Substitutions in a nanobody designed against a Psychrobacillus vulpis DUF3006 domain-containing protein

Target sequence: MRKERSLVKWSKYTIDQFDKEIAVLLKYPEETEKLLLPRSQFNDTFQEGDIVHICKQNETYEIRQLKEETQHQKEKIQNLIEELKKNGGARHL

Starting nanobody sequence: EVQLVESGGGLVQPGGSLRLSCAASGRLPTLGLLGWYRQAPGKGRELVAGIVISVGTIGYADSVKGRFTISRDNAKNTLYLQMNSLRPEDTAVYYCAFRDVAGYDNLEDSIYYWGQGTLVTVSS

Computed backbone of the complex, before any changes:
């Protein structure tokens, strides 16, 4: 007996915006592709700015939080904020 | 590839106002710093005002706080700098720039996309 594995493609997205009924996702990192999913696909643990892994199989989506990558991205963003507050022009450009 | 085009520079008297615009050729990624820089003759380039796009945090250089206001129109992919109470020391070439940090693991590996600049001269 042999295990059959379907070809599954996981793609990374940033949660750009939660609207009333829609979650807007941007394909990470280039953000040139937009994916719209129902807001109900996301429970209360998801936040705007989270990096997620998404796989579509048939008519359903599987969504996984990428907590370590989200934290890394938050640290990069925090460093930009700190650079901005230190009057920017003093740092390497 | 993002291209940035500045406009709105010119000659203005001290105490005057100017509004700079920066049009982006395409949609900007949200993971980065979008801002205005300036370079006065014989000096280095300095950050004047910026927005960390994903979180909306805005900051200003001390020398322009209370006089300059940065803003964005997302629908038009346009960044603005309203410059009030202009002084002769504000004379510089003003650049719009985007520092893209998405897809770079190290902070120093991020790249800047620069506009060509617009000259602001403050003189009587």
């Amino acid at each position: 007996m042999r295990k059959e594995r379907s070809l599954v493609k996981w793609s990374k997205y940033t949660i750009d915006q939660f609207d009333k009924e829609i979650a807007v996702l941007l394909k990470y990192p280039e953000e040139t592709e937009k994916l719209l999913l129902p807001r109900s696909q996301f429970n209360d643990t998801f936040q705007e700015g989270d990096i997620v892994h998404i796989c579509k199989q048939n008519e359903t989506y599987e969504i996984r939080q990428l907590k370590e990558e989200t934290q890394h991205q938050k640290e990069k963003i925090q460093n930009l904020i700190e650079e901005l507050k230190k009057n920017g022009g003093a740092r390497h450009l | 590839e993002v291209q940035l085009v500045e406009s709105g520079g010119g000659l203005v008297q001290p105490g005057g106002s100017l509004r700079l615009s920066c049009a982006a050729s395409g949609r900007l990624p949200t993971l980065g710093l979008l801002g205005w820089y300036r370079q006065a003759p014989g000096k280095g380039r300095e950050l004047v005002a910026g927005i960390v796009i994903s979180v909306g945090t805005i900051g200003y250089a001390d020398s322009v706080k209370g006089r300059f206001t940065i803003s964005r129109d997302n629908a038009k992919n346009t960044l603005y700098l309203q410059m009030n109470s202009l002084r002769p020391e504000d004379t510089a070439v003003y650049y719009c720039a985007f520092r893209d940090v998405a897809g770079y693991d190290n902070l120093e590996d991020s790249i800047y996309y620069w506009g060509q600049g617009t000259l602001v001269t403050v003189s009587s």

The target site comprised a helical stretch from H72 to G88 and a neighbouring patch of strands and loops including D16, L26 and P29 to T32. Initially, binder L33, V52, V55 and T57 covered the helix's hydrophobic I77, L80, I81 and L84, while binder T30 hydrogen-bonded to target E31 and binder R99 paired with target E83. Numbering is sequential along each chain and follows no antibody scheme. All structures and outcomes were computed, and none was confirmed experimentally.

The first variant combined T to S at position 30, L to P at 31, G to R at 32 and G to A at 59, and its predicted binding was far weaker than that of the starting design. Binder L31 had rested against target Y28 and Q73, and both glycines had lain near the helix. No reliable complex emerged, leaving the cause open.

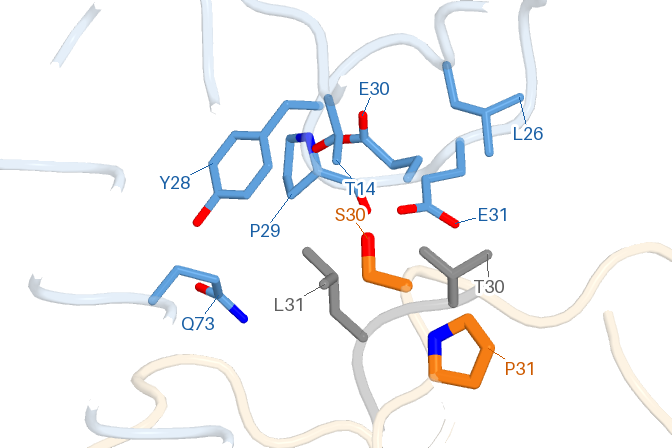
Substitutions at 30 and 31 overlaid on the earlier pose near target Y28, E31 and Q73, with old side chains gray, new ones orange and target residues blue. Here and below, any dashes link polar atoms that lie close in one sampled model; the text goes by what most predictions agree on, which may be fewer bonds.

Substituting G to I at position 50, V to I at 52, R to Q at 99 and L to D at 107 made the binder's predicted binding far worse. The variant could not be placed with confidence. It added CDR2 bulk beside the target helix and removed the charge that paired with target E83, and either could have contributed.

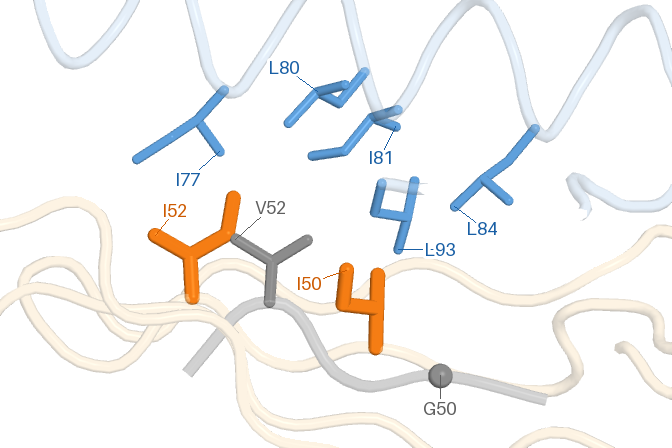
G to I at 50 and V to I at 52, with target I77, L80, I81 and L84.

The variant with V to I at position 55 and G to I at 103 was a weaker predicted binder than the starting design. Binder V55 had contacted target I77 and I81, and G103 had grazed target Y28, P29 and K76. Larger residues may have crowded these sites, but the modelled arrangement was too uncertain to tell.

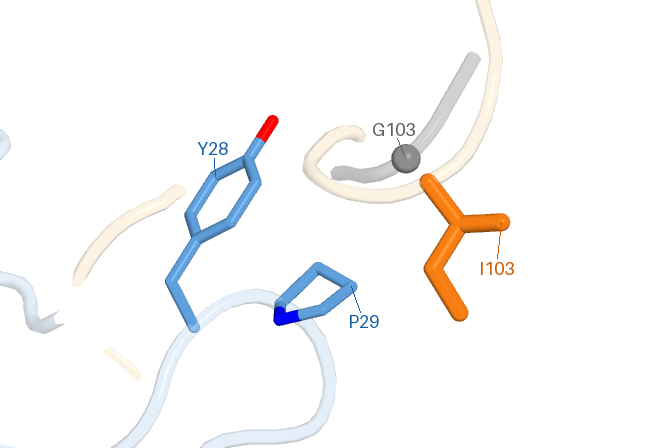
G to I at 103, with target Y28 and P29.

With L to N at position 107, predicted binding was stronger, and this became the best design so far. The CDR3 leucine had lain against target K76 and N79, whereas asparagine only brushed K76. Binder V52 gained contact with target L84 and binder V101 with target Q73 and K76, although other contacts lapsed. A polar residue may have suited these polar surroundings and let the loop resettle.

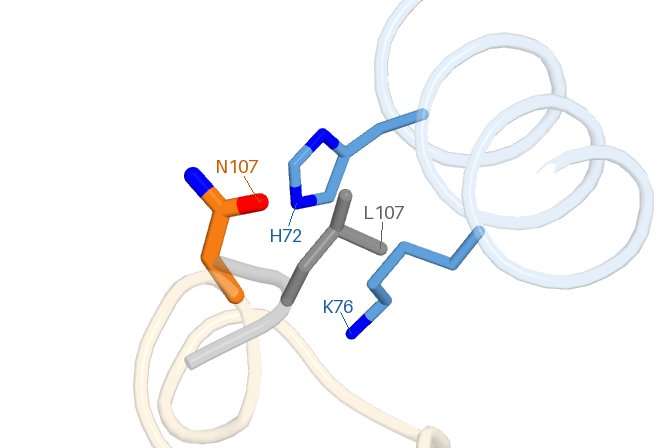
L to N at 107 near target H72 and K76, with the old binder overlaid on the new pose.

Substituting T to R at position 30 made predicted binding worse. The CDR1 arginine reached target D16 and kept a backbone hydrogen bond to target E31, but formed no salt bridge. Threonine's other contacts with E31 disappeared, as did backbone hydrogen bonds from binder V101 and G103 to target Q73, plausibly outweighing the gain.

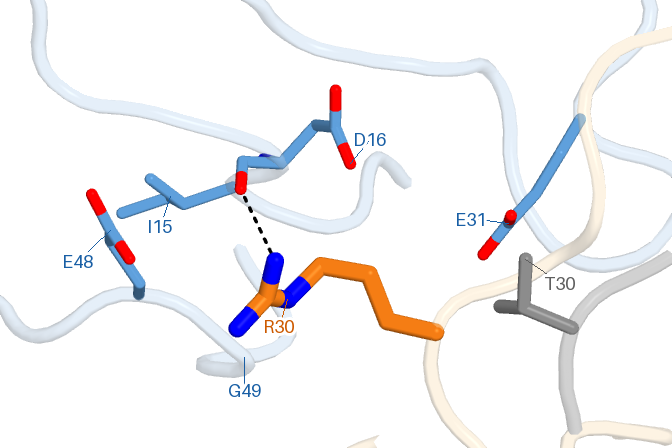
T to R at 30, with target D16, E31 and E48.

A variant combining T to R at position 30, S to K at 54, A to S at 102 and D to P at 105 was a stronger predicted binder, and all four substitutions were carried forward. This time binder R30 formed salt bridges with target D16 and E31, lay against target L26 and bonded backbone to backbone with target E30. In CDR2, K54 also paired with target E31 and contacted target Q73 and I77. In CDR3, S102 stayed against target P29 and P105 gained a backbone hydrogen bond to target H72. Positive charge appeared to suit the acidic patch, but arginine alone had not helped, and no single substitution could be credited.

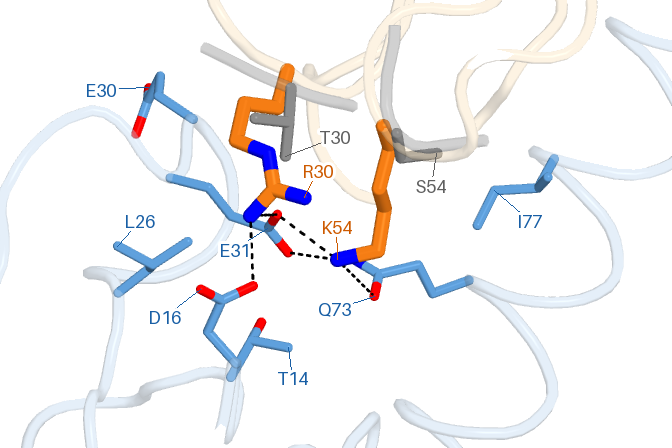
T to R at 30 and S to K at 54, with target D16, L26, E30, E31, Q73 and I77.

With G to L at position 50 and K to R at 54, predicted binding was far weaker than in the best design so far. No dependable pose was obtained. The charge at 54 was conserved, so crowding near target L84, or a poor fit of arginine's broader tip near target E31, was a possible cause.

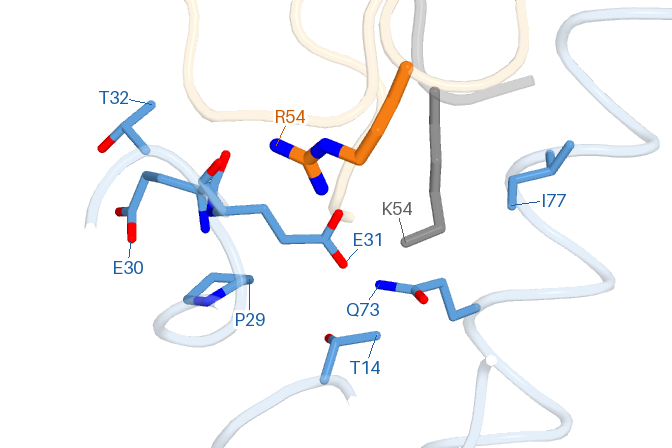
K to R at 54 overlaid on the earlier pose, with target E31, Q73 and I77.

Substituting L to A at position 31 and S to A at 110 improved predicted binding, and both were retained. The CDR1 leucine had pressed against target Q73, K76 and I77, while alanine only skimmed the helix. Binder V55 regained contact with target I81, and binder K54 lost its hydrogen bond to target Q73. Less bulk at 31 may have eased the fit, although an indirect effect from 110, which made no lasting target contact, was not excluded.

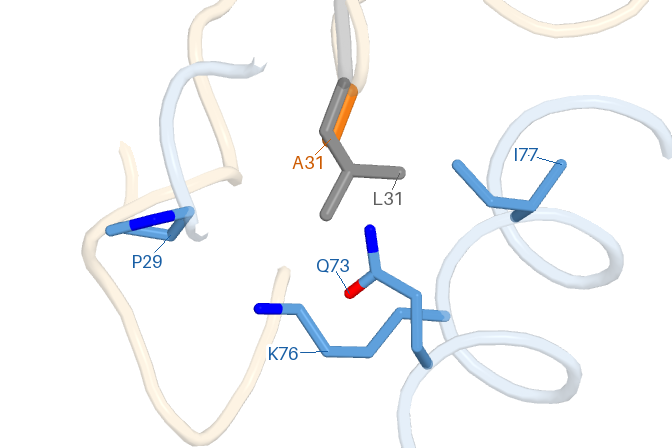
L to A at 31, with target P29, Q73, K76 and I77.

The variant with S to D at position 102 was a far weaker predicted binder. Aspartate kept serine's contact with target P29 and added hydrogen bonds to target Y28 and Q73. However, binder R27, R30 and D62 lost hydrogen bonds to the target backbone at T32, E30 and G88, respectively. The larger side chain may have gained local contacts at the expense of the wider fit.

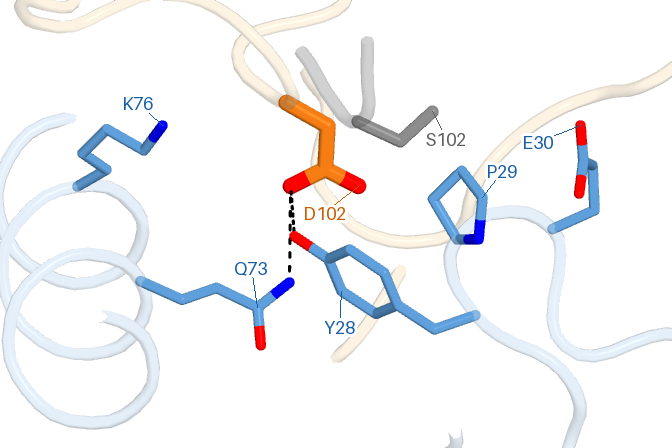
S to D at 102, with target Y28, P29 and Q73.

With R to Y at position 30 and R to V at 99, predicted binding was far weaker, and the binder found no convincing placement. Losing the charges that paired with target D16, E31 and E83 was a likely cause, though the two substitutions could not be separated.

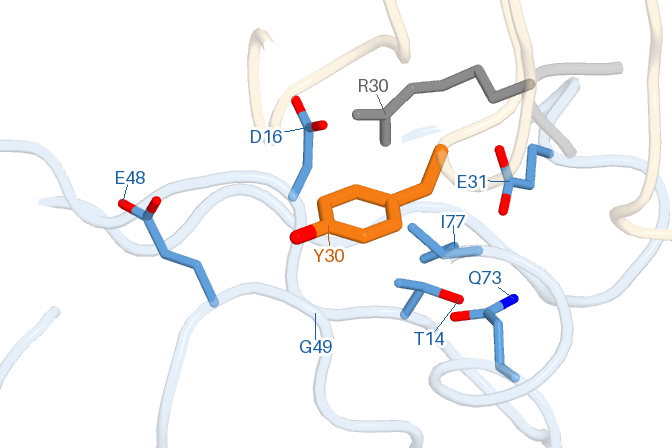
R to Y at 30, with target D16 and E31.

Substituting Y to Q at position 104 and N to T at 106 left predicted binding about the same, and neither was kept. Binder Q104 preserved the backbone hydrogen bond to target K76, which T106 only just approached. The aromatic ring thus appeared dispensable in this CDR3 pairing.

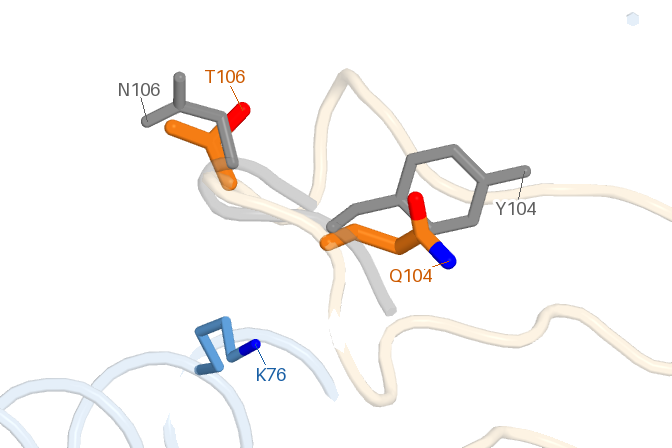
Y to Q at 104 and N to T at 106, with target K76.

The variant with S to N at position 102 was a far weaker predicted binder. Asparagine still met target P29, but binder R27 again lost its hydrogen bond to target T32. Since neutral asparagine and charged aspartate fared similarly, size was a likelier explanation than charge.

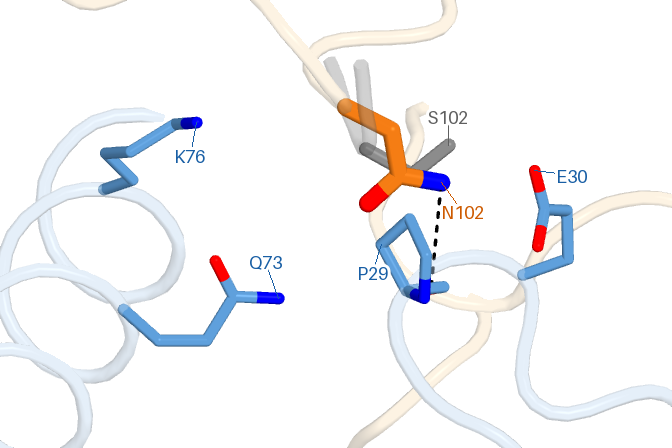
S to N at 102, with target P29, E30, Q73 and K76.

With R to S at position 30, predicted binding was far weaker. Serine hydrogen-bonded to target E31 but could replace neither the salt bridges nor the contact with target L26. The binder moved, and its R27 and P29 lost their hold on target T32 and E30. Arginine had apparently become an anchor in this background.

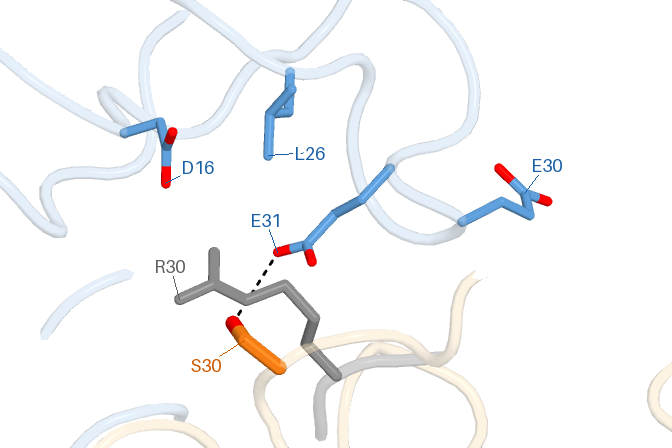
R to S at 30, with target D16, L26, E30 and E31.

Substituting P to A at position 29 and V to T at 55 made predicted binding far worse. Alanine lacked the CDR1 proline's contact with target E30, and threonine kept target I81 but lost I77. A looser loop or a hydroxyl against the hydrophobic helix could have been responsible.

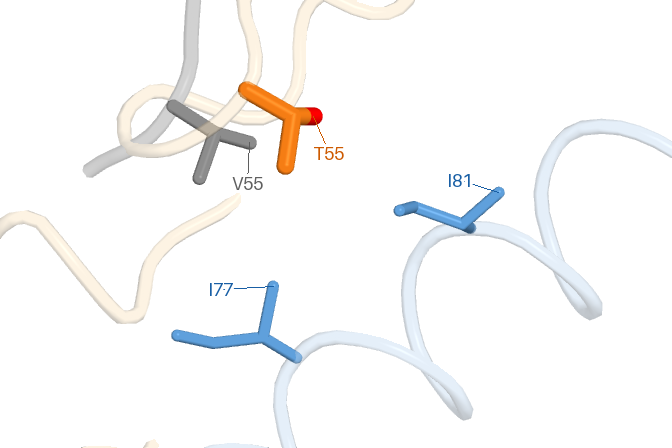
V to T at 55, with target I77 and I81.

The variant with P to I at position 29 was a far weaker predicted binder. Isoleucine made no persistent target contact, and the binder repositioned. Its R30 lost target D16 and L26, although its K54 picked up D16. Together with the alanine result, this suggested that proline's rigid ring helped orient CDR1.

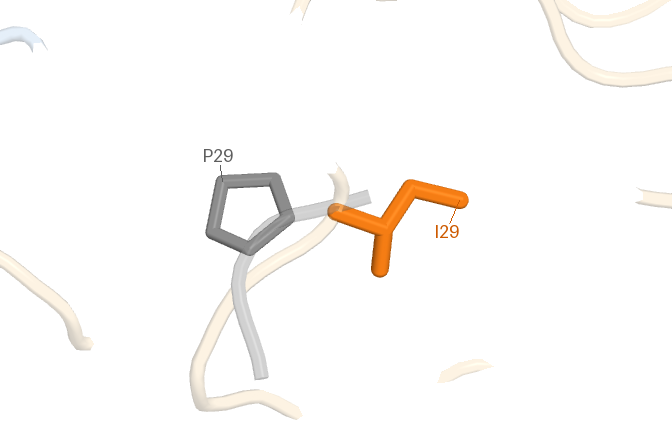
P to I at 29, with the old binder overlaid on the new pose and no target residue near enough to draw.

With L to W at position 33 and S to D at 102, predicted binding was far weaker. Tryptophan extended the CDR1 leucine's contact with target L84 to L80 and E83, but aspartate only grazed target P29, the binder was displaced and its R30 lost the salt bridge to target E31. Aspartate alone had already caused a large predicted loss, so tryptophan's own effect remained unclear.

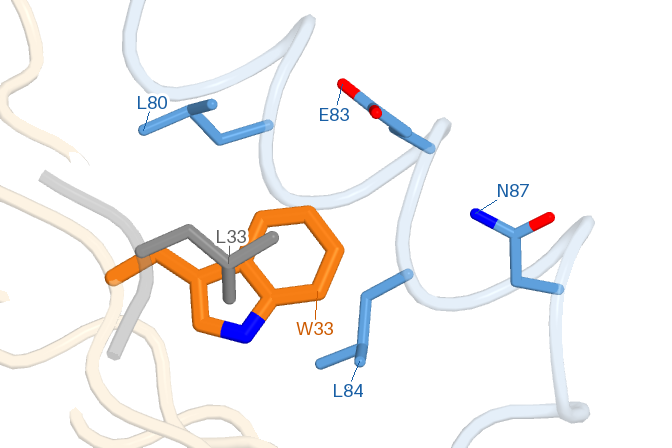
L to W at 33, with target L80, E83, L84 and N87.

Substituting A to S at position 31, G to V at 32, G to A at 50 and P to V at 105 made predicted binding far worse. The binder adopted another orientation, with its S31 hydrogen-bonded to target E31, A50 only brushing target I81, and neither valine steadily engaged. The bond to target H72 was lost, but no individual cause could be assigned.

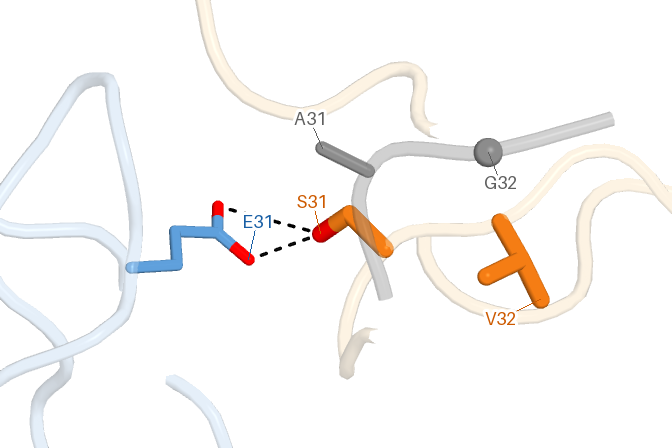
A to S at 31 and G to V at 32 near target E31, with the old binder overlaid on the new pose.

The best design overall carried T to R at position 30, L to A at 31, S to K at 54, A to S at 102, D to P at 105, L to N at 107 and S to A at 110. Its predicted binding was far stronger than at the start, with moderate confidence in the interface.

Final sequence: EVQLVESGGGLVQPGGSLRLSCAASGRLPRAGLLGWYRQAPGKGRELVAGIVIKVGTIGYADSVKGRFTISRDNAKNTLYLQMNSLRPEDTAVYYCAFRDVSGYPNNEDAIYYWGQGTLVTVSS

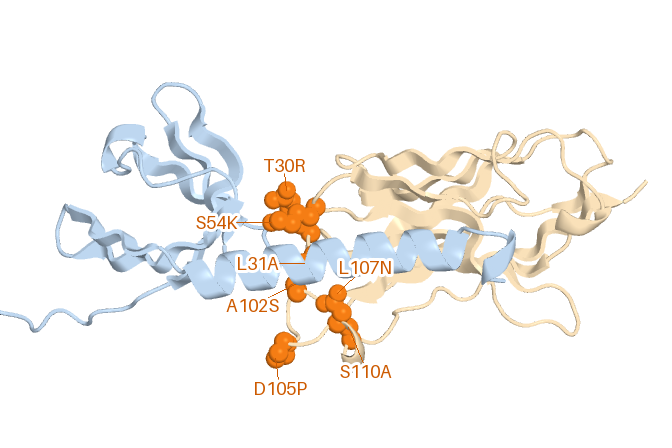
The final complex, with the target pale blue, the binder pale orange and side chains that differ from the start as orange spheres.

The predictions favored positive charge facing the target's acidic residues: binder R30 at D16 and E31, K54 at E31 and R99 at E83, although R30 helped only alongside other substitutions. Compact hydrophobic residues at binder positions 33, 52 and 55 covered target I77, L80, I81 and L84. CDR3 held target H72 and K76 largely through backbone hydrogen bonds, with polar asparagine preferred to leucine at 107. The predictions also favored proline at binder position 29, a small residue at 102 and probably one at 31. They argued against shortening R30 once it was engaged, replacing binder P29 or enlarging 102, and, less conclusively, against filling the binder glycines at 32, 50 and 103, which were changed only in combinations.